User: What chemical problem does this site on the phage neck terminator protein of Apilactobacillus micheneri pose for a 63-residue helical minibinder?

The target is MYSVLDRTVGVLKEQLDKYAIKNGFKGLTSMQSDQISEKAPYPIIAIDVIDPFIQIGYTPDYPNFNMRIQLKAESDDLVEFHNLLEYLRRLFFLQLPSQEMTSKHVYPQSEDVLAITKDYEENITVYTGGIDLLVTVVDDQPDYTEDGQMDTVTTNFRKDG

The starting binder is SNEKELETIKKIMVDFFGLSEQEADEAMDLAQQAKSEDEVRRILEQYGVEQMFDLVVDFLKNQ

This is the structural model for those sequences.
């Protein structure tokens, strides 16, 4: 579970960073929100795992499950903010980024849009918005045949935490 | 300018929310004629851009 979560966040961050310069962002900060300095310069994309496990099938042992990951765009400039939103809207469903994420077992499914807010802080205006991204991921389960040795015929479904 | 801000709001409607340029124009034309914030919210909901309520209302107040 933890390695799948860290891997998934890492895969999303990798795509955000990889295509940022090509899309006109020279200083994009993208990382988990608790790792972002309060003094980090705009533009920012904060990554938060909202729901780390959404069951797909009848059983929780099914190796595929969903995650809901929030991607919050933040900027002090409305034009830059529009460009961030467009970037988020397109990135994970474009052919090449999607194929690269899929090769790492992260499958973007859909997105819900966040409310756009405008906050007045001391000397600046901050625009905030973005998406909740639904991704399907594959859990890296232990190989029970290795645990059962070469003579085992047991295939066991285990309910692990 | 207000014209640049309006243009950017419409671009967000098109590029992020998937409206056509005509739909974005219509939504903002109606919002500018609205007589209350409740009416602005209903217009934005009709076009599927209710998430932009805060941004649009702020724009209308600062024209």

Reply: The site spans a helix, strands and a loop, mixing hydrophobic side chains with charged and polar ones. A binder has to cover the greasy parts while leaving polar groups a partner or access to water. All structures and binding effects here are predictions from computer-modelled interfaces, not measurements.

User: The binder's Phe16, in helix 1, touches target Leu85, Arg89, Val113 and Ile131, with a backbone hydrogen bond to Arg89. What does Phe16Trp do?

Reply: Predicted affinity rises, and this mutant becomes the parent. Tryptophan loses that hydrogen bond but also reaches target Leu88, Phe93 and Gly130, while binder Gln51 gains a hydrogen bond to the target's Val113 backbone. Wider hydrophobic coverage may help here.

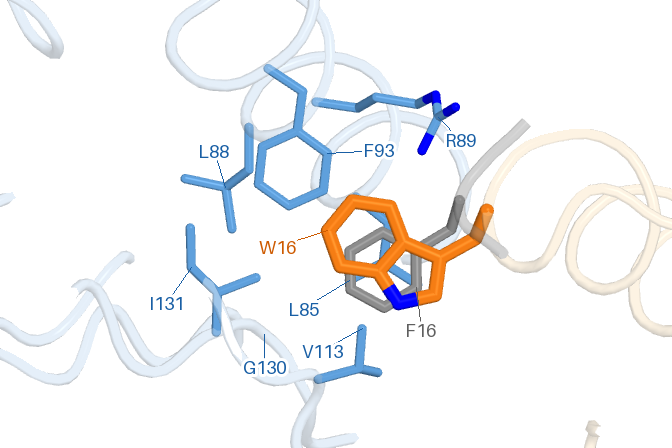
Phe16Trp, old side chain gray and new orange, with target residues including Leu85, Arg89 and Phe93 in blue. These views use one predicted model apiece and draw its polar contacts as dashes; the discussion ignores those that don't recur across predictions.

User: Binder Asp15 hydrogen-bonds to target His82 but lies near the like-charged Glu86. How does Asp15Phe fare?

Reply: It underperforms badly in silico, with no reliable binding pose. Losing the bond to His82 may cost more than removing the repulsion gains.

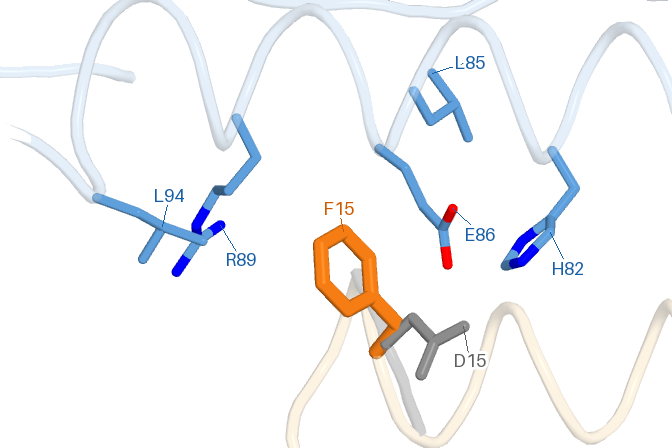
Asp15Phe with target His82, Glu86 and Arg89.

User: What about Thr8Val, where the binder's threonine rests against target Leu78 and Val79?

Reply: The predicted effect is negative. Valine keeps the same neighbours, though binder Trp16 loses touch with target Leu88. The hydroxyl may be useful, but the contacts do not show how.

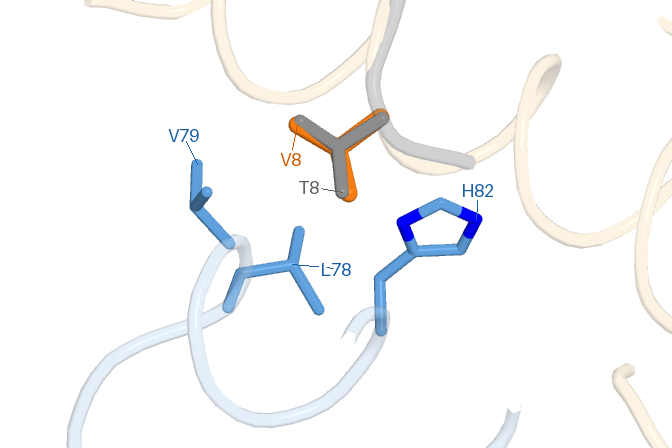
Thr8Val with target Leu78, Val79 and His82.

User: In binder helix 4, Asn62 hydrogen-bonds to target Tyr120. What happens with Asn62Leu?

Reply: Predicted affinity falls sharply, and the binder's placement becomes uncertain. Leucine is similar in size but cannot make that bond, which probably matters.

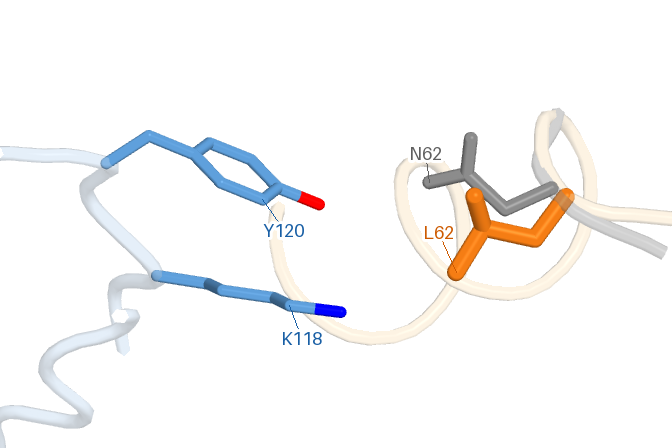
Asn62Leu, laid onto the parent's pose, with target Lys118 and Tyr120.

User: Binder Ile9 only grazes target Leu78. And Ile9Leu?

Reply: The predicted effect is strongly negative. Leucine still brushes Leu78, and binder Gln51 loses its bond to the Val113 backbone. So little direct contact hardly explains the drop; isoleucine's shape may support the binder's own packing.

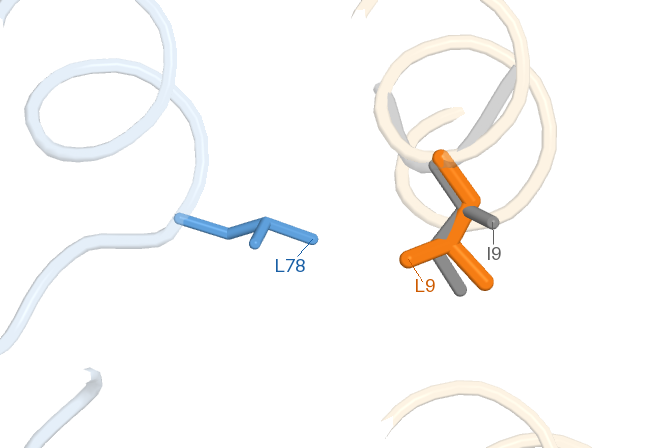
Ile9Leu with target Leu78.

User: Lys4, early in binder helix 1, has no lasting contact with the target. What does Lys4Glu do?

Reply: It outperforms the parent in silico and replaces it. Glutamate makes no lasting contact either, and Gln51's bond to Val113 disappears here too, so contacts do not explain the gain. A negative charge near a helix's N-terminus often stabilises it, which is one possibility.

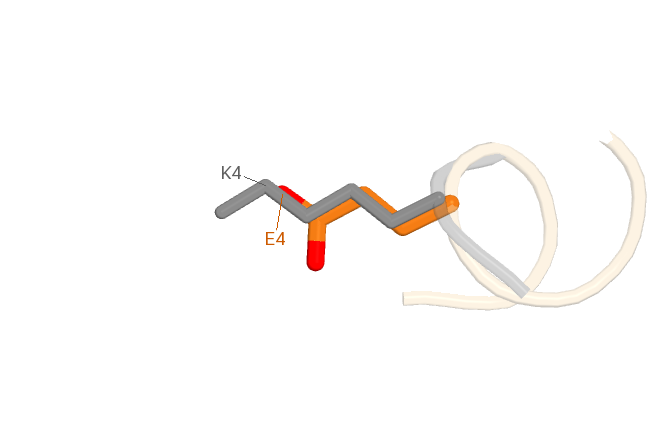
Lys4Glu, with no target residue near enough to draw.

User: Val40, in binder helix 3, also lacks a regular target partner. What about Val40Ile?

Reply: The predicted effect is about neutral, so the parent stays. Isoleucine also stays clear of the target, and its extra carbon seems tolerated.

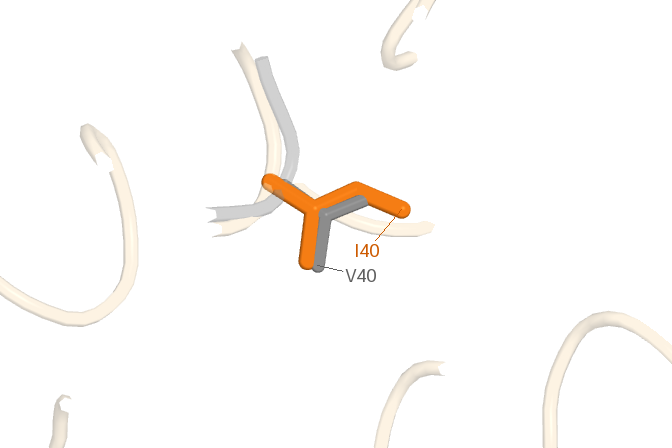
Val40Ile, with no target residue close enough to show.

User: Back at binder Ile9, with its faint touch on target Leu78, how does Ile9Ala fare?

Reply: Predicted affinity falls steeply, and no dependable pose emerges. Since leucine also does poorly, the position seems to need isoleucine's shape as well as its bulk, perhaps to brace helix 1.

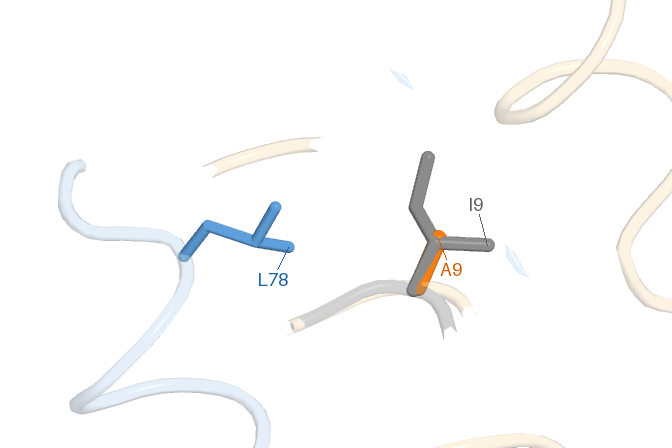
Ile9Ala with target Leu78.

User: In this parent, binder Glu5 leans on target Leu78 and forms a salt bridge with Lys118. What follows from Glu5Gly?

Reply: The mutant underperforms by a wide margin in silico, without a trustworthy pose. Glycine offers neither packing nor charge and tends to loosen helices; any of these could contribute.

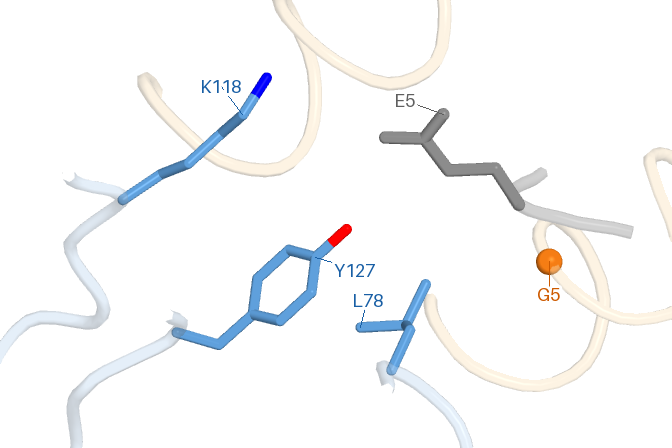
Glu5Gly with target Leu78, Lys118 and Tyr127.

User: Binder Ile12 sits against target His82. What does Ile12Leu do?

Reply: The predicted effect is heavily negative, and the model cannot place the binder with confidence. Leucine has the same volume but branches farther from the backbone, suggesting a fit that depends on shape.

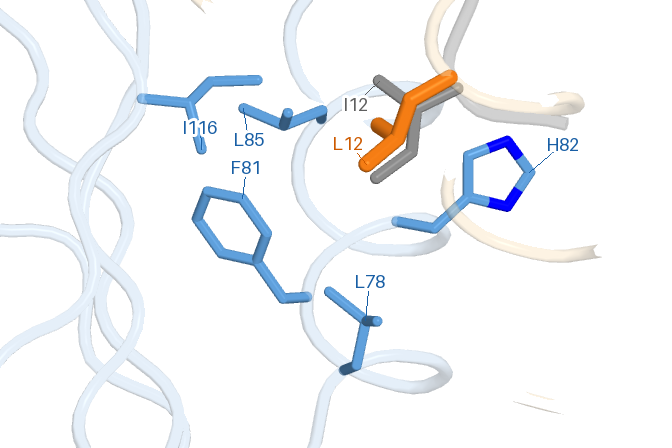
Ile12Leu with target Phe81, His82 and Leu85.

User: Leu55, in binder helix 4, nestles among target Leu78, Ile116, Lys118 and Tyr127. And Leu55Tyr?

Reply: Predicted affinity falls a long way, with no settled pose. A large ring with a polar tip probably crowds this mostly hydrophobic spot.

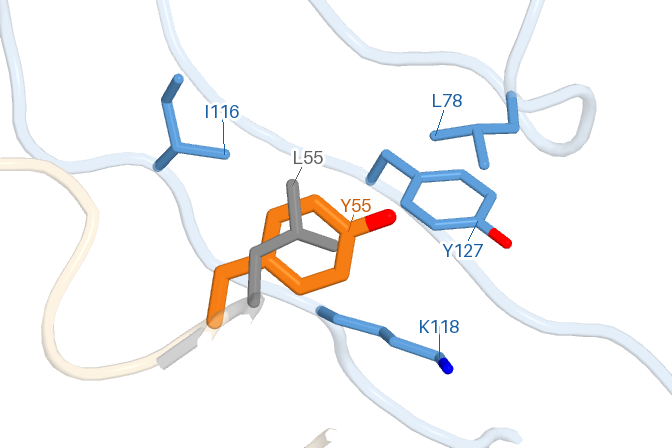
Leu55Tyr with target Leu78, Ile116, Lys118 and Tyr127.

User: What about Leu55Ala, at the same leucine with the same neighbours?

Reply: It too underperforms severely in silico and lacks a reliable pose. Alanine presumably leaves a gap, so both mutants point to a space suited to a medium-sized hydrophobic side chain.

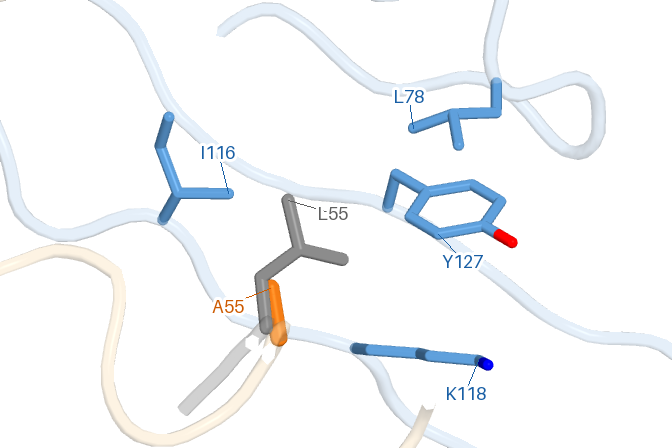
Leu55Ala with target Leu78, Ile116, Lys118 and Tyr127.

User: Binder Phe17 lies against target Val113 and Ile116. How does Phe17Tyr fare?

Reply: The predicted effect is strongly negative, and the binding arrangement is left in doubt. The added hydroxyl may lack room or a polar partner among these greasy residues.

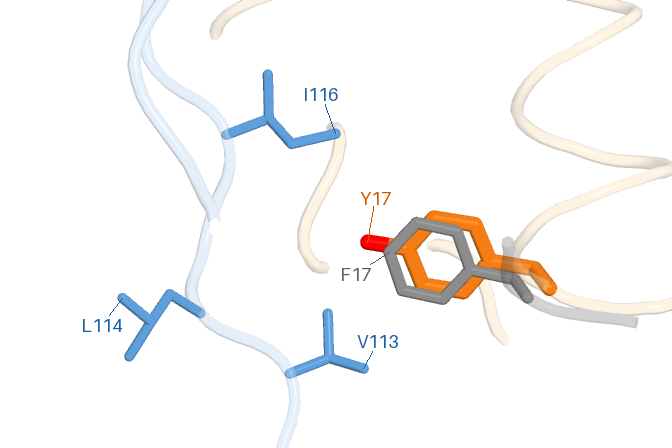
Phe17Tyr with target Val113, Leu114 and Ile116.

User: Returning to binder Ile12 beside target His82, what does Ile12Val do?

Reply: Predicted affinity falls sharply. Valine still touches His82, so the contacts alone give no explanation. Taken with the leucine mutant, this suggests that both isoleucine's length and its branching matter.

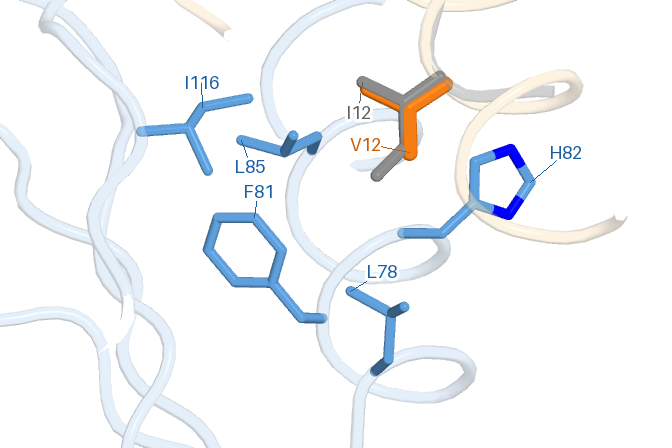
Ile12Val with target Phe81, His82 and Leu85.

User: Binder Asp15 bonds to target His82 and presses against the like-charged Glu86. What about Asp15Asn?

Reply: In silico it greatly underperforms, and no convincing pose appears. Asparagine keeps the size and can hydrogen-bond, yet does poorly, as phenylalanine does. The carboxylate itself seems important, perhaps as a stronger partner for His82.

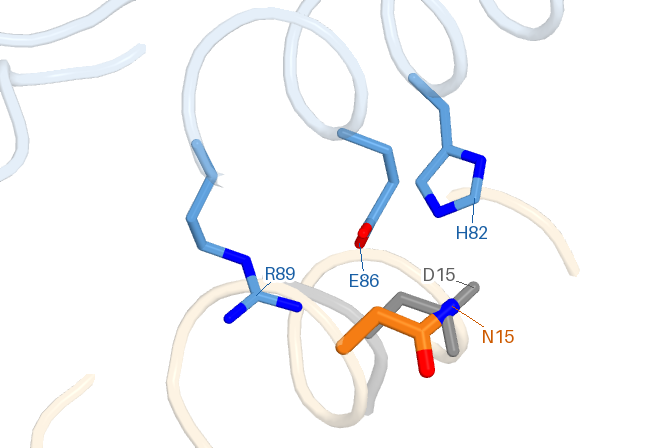
Asp15Asn with target His82, Glu86 and Arg89.

User: Binder Trp16 covers target Leu85, Leu88, Arg89, Phe93, Val113, Gly130 and Ile131. What happens with Trp16Phe, restoring the original residue?

Reply: Predicted affinity rises, making this the new parent. Phenylalanine gives up Leu88 and Phe93 but regains the backbone hydrogen bond to Arg89. Binder Ile12, Asp15 and Gln51 also recover packing against target Leu85, His82 and Val113, respectively. Tryptophan is favored alongside Lys4 and phenylalanine alongside Glu4, so the preference may depend on context or reflect variability in the predictions.

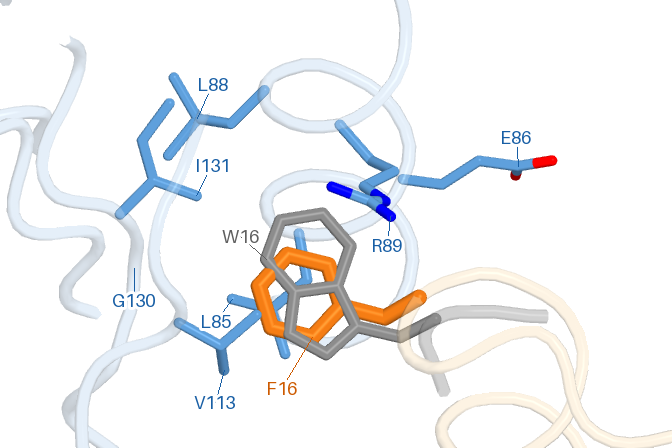
Trp16Phe with target Leu85, Arg89, Val113 and Ile131.

User: Gln22, in binder helix 2, makes no consistent target contact. And Gln22Glu?

Reply: Predicted affinity is essentially unchanged, and the parent is kept. Glutamate finds no target partner either, which probably explains why the charge matters little.

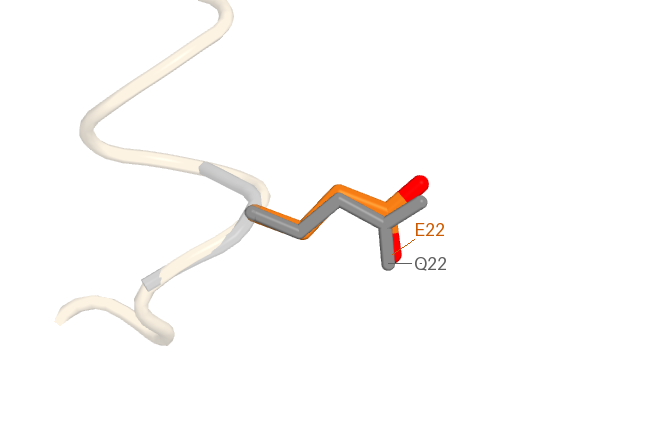
Gln22Glu, with no target residue within drawing range.

User: Which design is best overall?

Reply: It is the parent obtained with Trp16Phe: SNEEELETIKKIMVDFFGLSEQEADEAMDLAQQAKSEDEVRRILEQYGVEQMFDLVVDFLKNQ

Because position 16 returns to phenylalanine, Lys4Glu is its only difference from the start. It far outperforms the start in silico and has a confidently modelled interface, although Glu4 has no steady target contact to account for that.

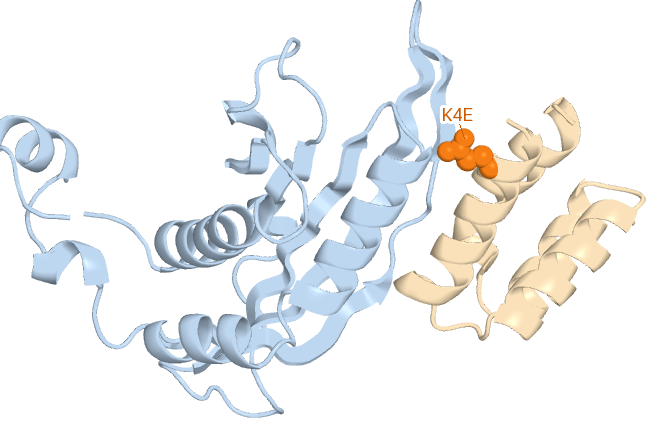
The whole final complex, target pale blue and binder pale orange, with the changed side chain, Glu4, as orange spheres.

User: So what does this target want from a binder?

Reply: The predictions favor closely fitted hydrophobic side chains on binder helices 1 and 4: Ile12 against target His82 and Leu85, an aromatic at 16 over Leu85, Val113 and Ile131, Phe17 against Val113 and Ile116, and Leu55 between Leu78, Ile116 and Tyr127. Binder Ile9 seems to support them indirectly.

Around these, they favor polar binder residues: Glu5 pairing with target Lys118, Thr8 by Leu78 and Val79, Asp15 bonding to His82, and Asn62 bonding to Tyr120. Binder Gln51, Asp54 and Asp58 add modelled hydrogen bonds along the target's stretch from Ile116 to Tyr120, though no mutant tests them.

The predictions argue against resizing or reshaping binder positions 9, 12 and 55, adding a hydroxyl at 17, removing the acids at 5 and 15, or making 8 and 62 hydrophobic. Away from the interface, they tolerate the conservative changes at 22 and 40 and favor glutamate over lysine at 4.